# Nanobody substitutions against a DUF488 protein

The target is a DUF488 domain-containing protein from Microbacterium, possibly just one domain of it.

Target sequence: MIGIGYEGLSGDQLVASLKAEGIEVLVDVRLTPLSRKPGLSKRALSAALTAAGIRYVHDRRLGNPKENRSAYADAASEDGVAARARYRELISGGEGADAVRELAALAEEHAVAVLCFEADQTHCHREQVIAAVKEVVTSVLV

Starting nanobody (VHH): QVQLQESGGGLVQAGGSLRLSCAASGNTPSTNVLGWYRQAPGKEREFVAAIMSFSDTVYADSVKGRFTISRDNAKNTVYLQMNSLKPEDTAVYYCASIRKDYWGQGTQVTVSS

All structures and outcomes here come from computation, not from laboratory measurement. Numbering is sequential along each chain and follows no antibody scheme.

The site centers on two largely helical stretches of the target, A104 to E109 and V133 to T138, which offer acidic side chains beside small hydrophobic ones. The target's C-terminal tail and a patch around I23 and A111 adjoin them. Each trial alters the working design, meaning the best nanobody so far.

## Trial 1: D56K/V58Y

In the binder's CDR2, D56 grazes target M1 and K134, and V58 rests on K134. What do a reversed charge and an aromatic ring do here?

Result: The variant ranks worse, with no reliable pose, and is dropped. Repulsion from target K134 or crowding by tyrosine could be responsible.

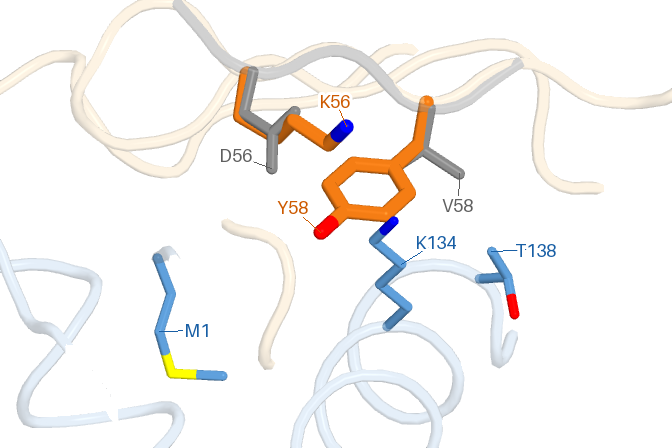
D56K/V58Y is overlaid on the earlier pose near target M1, K134 and T138, with old side chains gray, new ones orange and target residues blue. Here and below, any dashes link polar atoms that lie close in one sampled model; the text follows the consensus of the predictions, so the two can differ.

## Trial 2: A50V

A50 in CDR2 only brushes target V137. How does a larger hydrophobic side chain fare?

Result: Computed binding goes down, so alanine stays. V50 reaches target L141 and CDR2 gains other contacts, but binder F47, F54 and K100 each lose one. The extra bulk may shift how the nanobody sits.

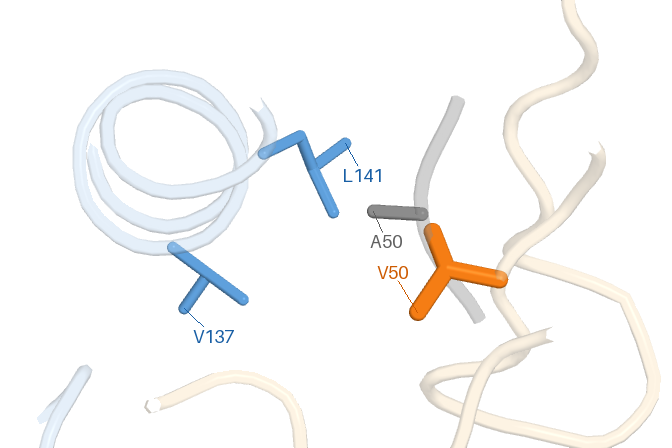
A50V is shown with target V137 and L141.

## Trial 3: R99H

R99 in CDR3 lies against target A105 and E108, holding E108 through a salt bridge and a backbone hydrogen bond. Can histidine take its place?

Result: It comes out behind in the prediction and is set aside. No dependable pose emerges, though the short, polar ring may fit this helix surface poorly.

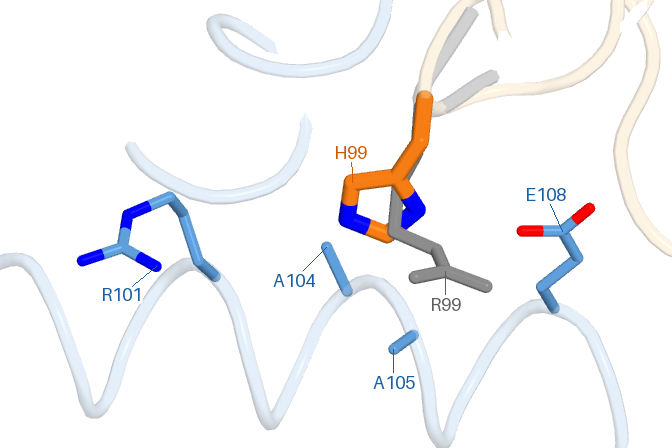
R99H appears beside target R101, A104, A105 and E108.

## Trial 4: S53G/K100L

Binder S53 hydrogen-bonds to the target backbone at H110, and binder K100 does so at V136, V137 and S139. What follows from glycine and leucine?

Result: Predicted affinity decreases sharply, the pose is uncertain, and the starting design remains. Neither replacement can form side-chain hydrogen bonds, a plausible cause that cannot be divided between them.

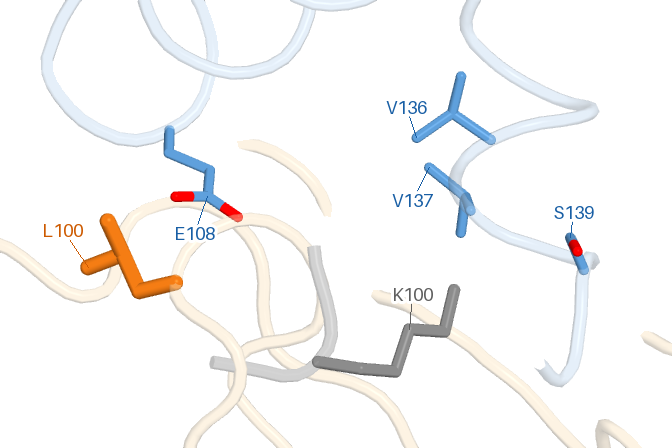
K100L is overlaid on the earlier pose near target E108, V136, V137 and S139.

## Trial 5: V33I/I98V

V33 in CDR1 touches target E108. I98 in CDR3 contacts target E108 and V137, and its backbone hydrogen-bonds to E108. What if the two exchange side chains?

Result: The pair ranks better and becomes the working design. I33 spans target A107, E108 and V137, while V98 meets A104, E108 and V137. Binder D56 also gains a salt bridge to target K134. The redistributed bulk probably fits the two helices more closely, although neither substitution can claim sole credit.

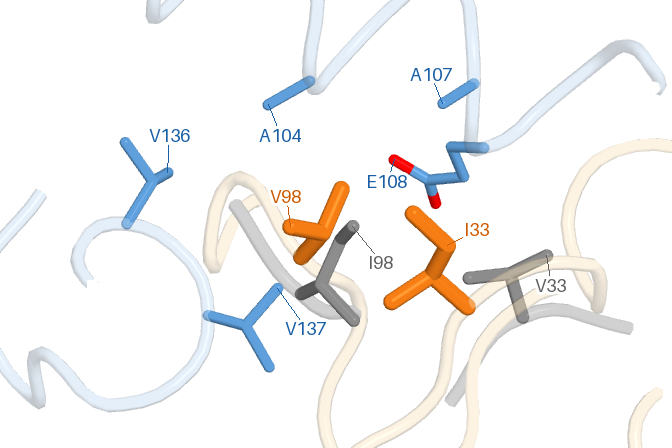
V33I/I98V is shown among target A104, A107, E108, V136 and V137.

## Trial 6: N32D/F54H

Binder N32 touches and hydrogen-bonds to target E108, while binder F54 covers target M1, I2 and I23. How do an acid and a more polar ring compare?

Result: They rank far worse, give no trustworthy pose and are discarded. Aspartate may be repelled by target E108, and histidine may suit the hydrophobic patch less than phenylalanine does.

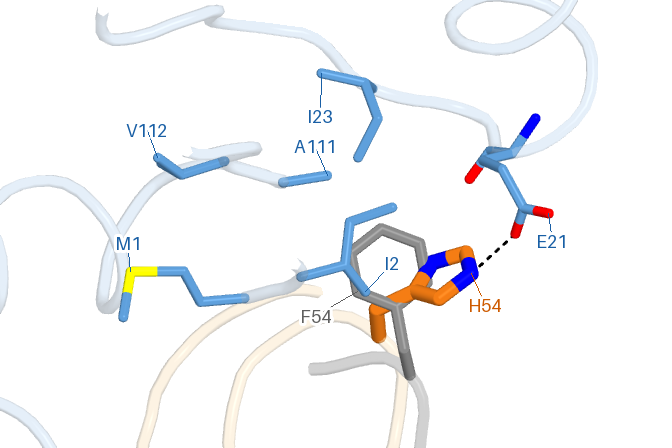
F54H is drawn with target M1, I2, E21, I23, A111 and V112.

## Trial 7: N32R/V98I

Binder N32 bonds to the backbone of target E108, and binder V98 contacts target A104, E108 and V137. What happens when both grow?

Result: Predicted affinity decreases, and neither is kept. R32 forms a salt bridge with target E24 and a hydrogen bond to the E109 backbone, while I98 adds target V136. These gains do not explain the decline, but the lost hydrogen bonds to E108 might.

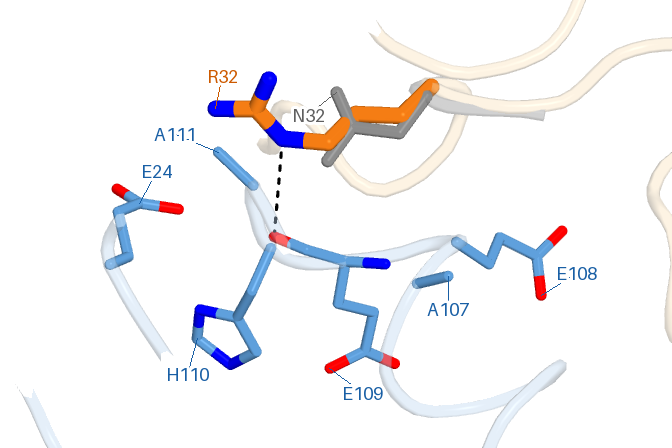
N32R appears with target E24 and A107 through A111.

## Trial 8: K100P

Binder K100 now hydrogen-bonds to the target backbone at V136 and S139 and touches V142. What does proline do in this loop?

Result: Computed binding goes down steeply, so lysine stays. The pose is unresolved, but proline lacks both a side-chain donor and a backbone NH, and its ring may distort CDR3.

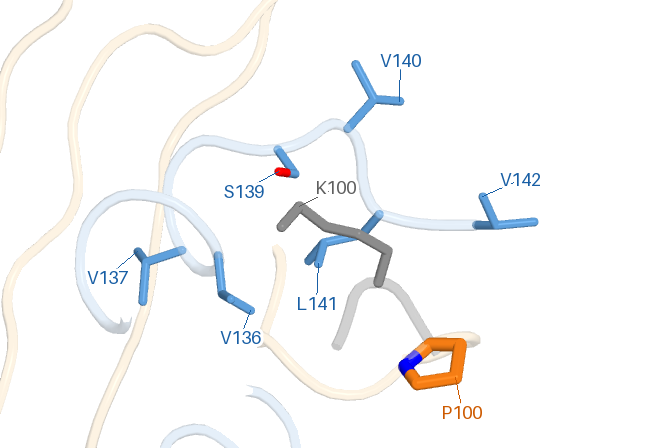
K100P is shown near target V136, V137 and S139 through V142.

## Trial 9: I33V/S97T

Binder I33 sits against target A107, E108 and V137, whereas binder S97 scarcely reaches E108. What comes of removing a carbon at 33 and adding one at 97?

Result: The variant comes out far behind in the prediction and is dropped, with no convincing pose. Reduced packing at 33 or awkward branching at 97 could contribute.

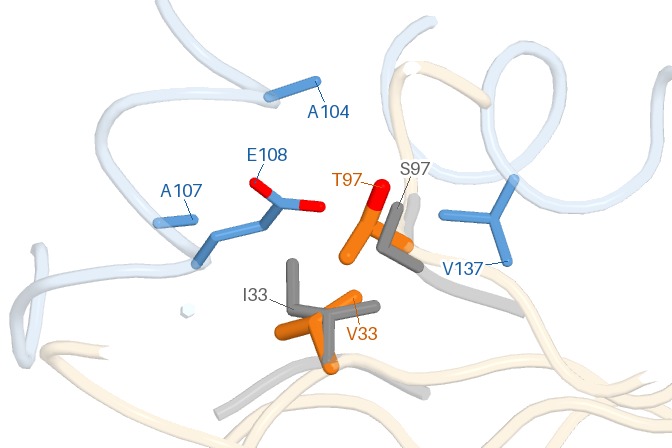
I33V/S97T is drawn beside target A104, A107, E108 and V137.

## Trial 10: I33T/V98L

Binder I33 and V98 share target E108 and V137, and also touch A107 and A104 respectively. How do threonine and leucine serve?

Result: This pair ranks far worse and is not adopted. T33 retains only target V137, and L98 trades target A104 for V136. Binder N32 loses its backbone-to-backbone bond with target E108, and binder F54 leaves target M1 and I2. A smaller, polar residue beside a longer one may unsettle the center of the interface.

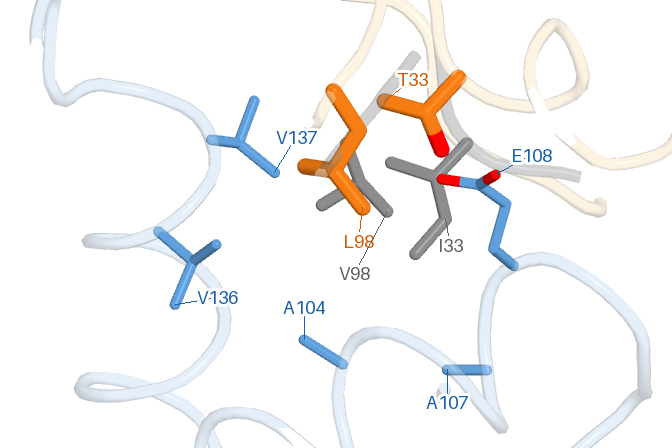
I33T/V98L appears among target A104, A107, E108, V136 and V137.

## Trial 11: P29G/K100R

P29 in CDR1 has no lasting target contact, while K100 in CDR3 engages target V136, S139 and V142. What do added flexibility and a larger cation bring?

Result: Computed binding goes down, leaving the working design unchanged. G29 skims target E109, and R100 skims E108 and E109. Binder V98 also loses target A104 and E108. New contacts elsewhere apparently fail to offset this and the missing hydrogen bonds at 100.

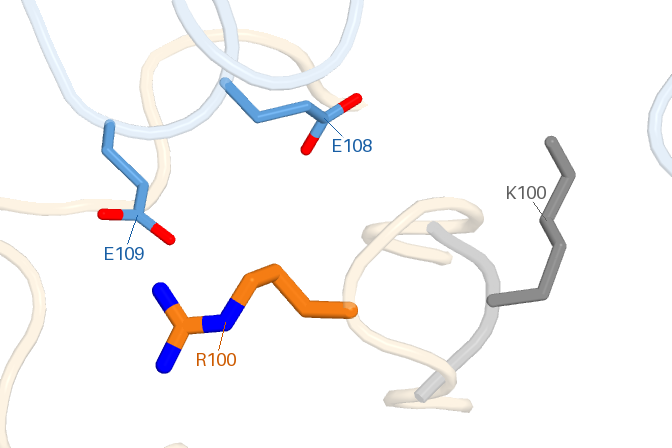
K100R is shown near target E108 and E109, with the old binder overlaid on the new pose.

## Trial 12: S97R/V98A

Binder S97 lightly touches target E108, and binder V98 rests on target A104, E108 and V137. What if the first gains a charge and the second shrinks?

Result: The prediction is about level, and the pair is not carried forward. R97 forms salt bridges with target E108 and E109. A98 bonds to E108 through its backbone but gives up A104 and V137, so charge pairing may roughly balance lost packing.

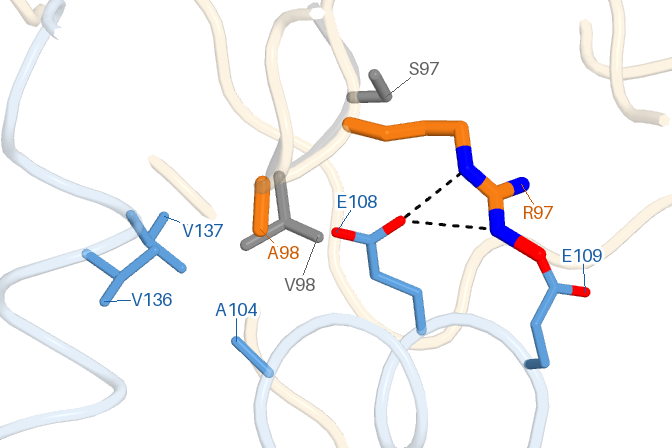
S97R/V98A is drawn with target A104, E108, E109, V136 and V137.

## Trial 13: S97A

Binder S97 makes only a glancing contact with target E108. Does its hydroxyl matter?

Result: Predicted affinity decreases greatly, no reliable pose is found, and serine stays. So faint a contact does not explain the drop. The hydroxyl might support the shape of CDR3 or suit the polar surroundings.

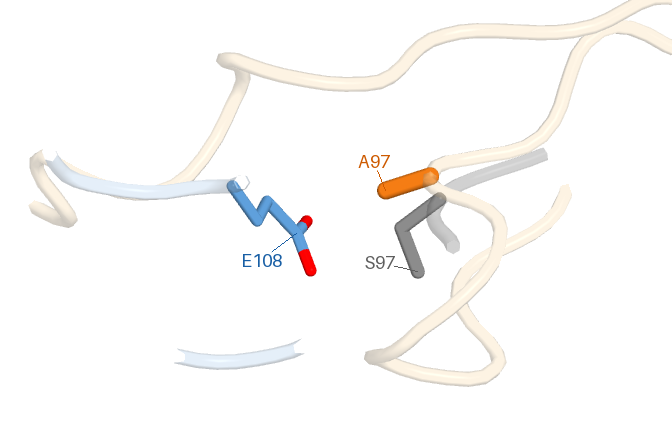
S97A is overlaid on the earlier pose beside target E108.

## Trial 14: M52F/R99I

Binder M52 leans on target K134, while binder R99 touches target A105 and forms a salt bridge with E108. How do an aromatic ring and a branched hydrocarbon fare?

Result: They come out ahead in the prediction and join the working design. F52 covers target K134 and V137, and I99 contacts A104, A105, E108 and V136. Binder S97 gains a hydrogen bond to target E108, while binder V98 swaps packing against target A104 and E108 for V140. Broader hydrophobic coverage probably outweighs the lost salt bridge, though each substitution's share is unknown.

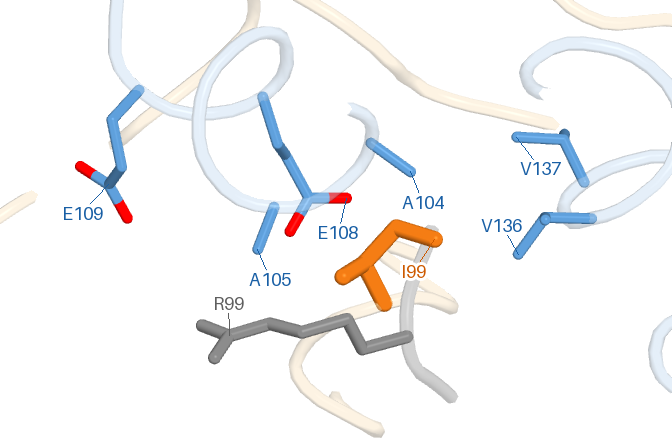
R99I appears among target A104, A105, E108, E109, V136 and V137.

## Trial 15: V98W/K100H

Binder V98 now lies against target V137 and V140. Binder K100 has moved to target E108 and E109, with a backbone hydrogen bond to the first and a salt bridge to the second. What do rings at both positions do?

Result: The variant ranks far worse and is discarded. W98 touches target A104, V136, V137 and L141, and H100 touches E108 and hydrogen-bonds to E109. Binder I99 loses target V136, hinting that CDR3 is displaced.

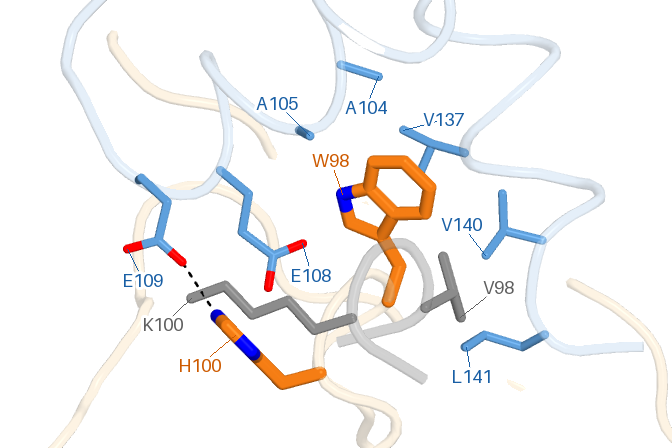
V98W/K100H is shown with target A104, A105, E108, E109, V137, V140 and L141.

## Trial 16: T31L

T31 in CDR1 makes no consistent contact with the target. Does leucine change anything?

Result: Computed binding is essentially unchanged, so threonine stays. L31 finds no steady partner either, which probably accounts for the tie, although binder N32 loses a hydrogen bond to the backbone of target E109.

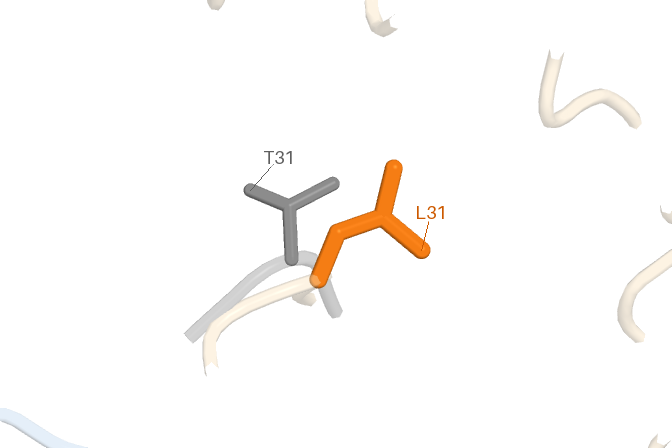
T31L is shown with no target residue near enough to draw.

## Trial 17: S30G

S30 in CDR1 just grazes target E108 and E109. What happens without its side chain?

Result: The variant ranks about the same and is not taken up. G30 grazes the same residues, suggesting that the serine side chain contributes little.

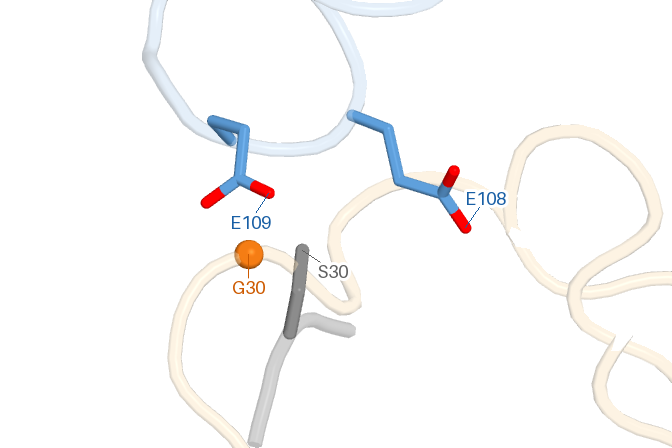
S30G appears near target E108 and E109.

## Trial 18: K100H

Binder K100 lies against target E108 and E109, with a backbone hydrogen bond to E108 and a salt bridge to E109. What does histidine do on its own?

Result: Predicted affinity increases, and the substitution is kept. H100 retains the backbone bond, rests on target A105 and E109, and hydrogen-bonds to both glutamates. Binder T31 gains a backbone bond to target E108, and binder W103 reaches target V142. A compact polar ring seems to fit here better than a flexible cation. The comparison also points to V98W as the cause of the drop in trial 15.

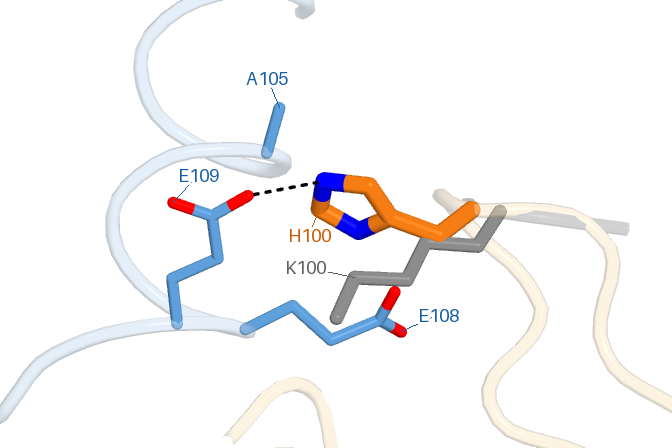
K100H is drawn with target A105, E108 and E109.

## The final design

The best design overall carries V33I/M52F/I98V/R99I/K100H. It ranks far better than the start, and its interface is predicted with confidence.

Final sequence: QVQLQESGGGLVQAGGSLRLSCAASGNTPSTNILGWYRQAPGKEREFVAAIFSFSDTVYADSVKGRFTISRDNAKNTVYLQMNSLKPEDTAVYYCASVIHDYWGQGTQVTVSS

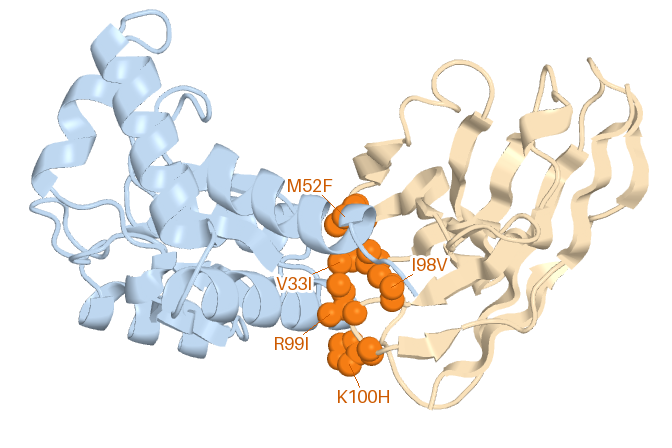
The final complex shows the target in pale blue, the binder in pale orange and the substituted side chains as orange spheres.

## What does this target want from a binder?

The predictions favor a binder that surrounds target E108 with hydrogen bonds and covers the hydrophobic surface beside it. Those bonds come from the binder backbone at 31, 32 and 98 to 100, and from the S97 and H100 side chains. Positive charge appears optional despite the glutamates, since both R99 and K100 give way in better-ranked designs.

For packing, the favored binder has isoleucine at 33 and 99, a small valine at 98 and phenylalanine at 52, together covering target A104, A105, A107, V136 and V137. These choices arrive in pairs, so their individual value is less certain. Around them, binder F54 covers target M1, I2 and I23, binder D56 pairs with target K134, and framework Y37, R45, F47 and W103 hold the target's C-terminal end. Side chains at binder 30 and 31 seem to matter little.

The predictions disfavor valine at binder position 50, alanine at 97, tryptophan at 98, histidine at 99 and proline at 100. On the weaker evidence of paired substitutions, they also discourage charge at 32, a smaller residue at 33, a polar ring at 54, lysine at 56, and leucine or arginine at 100.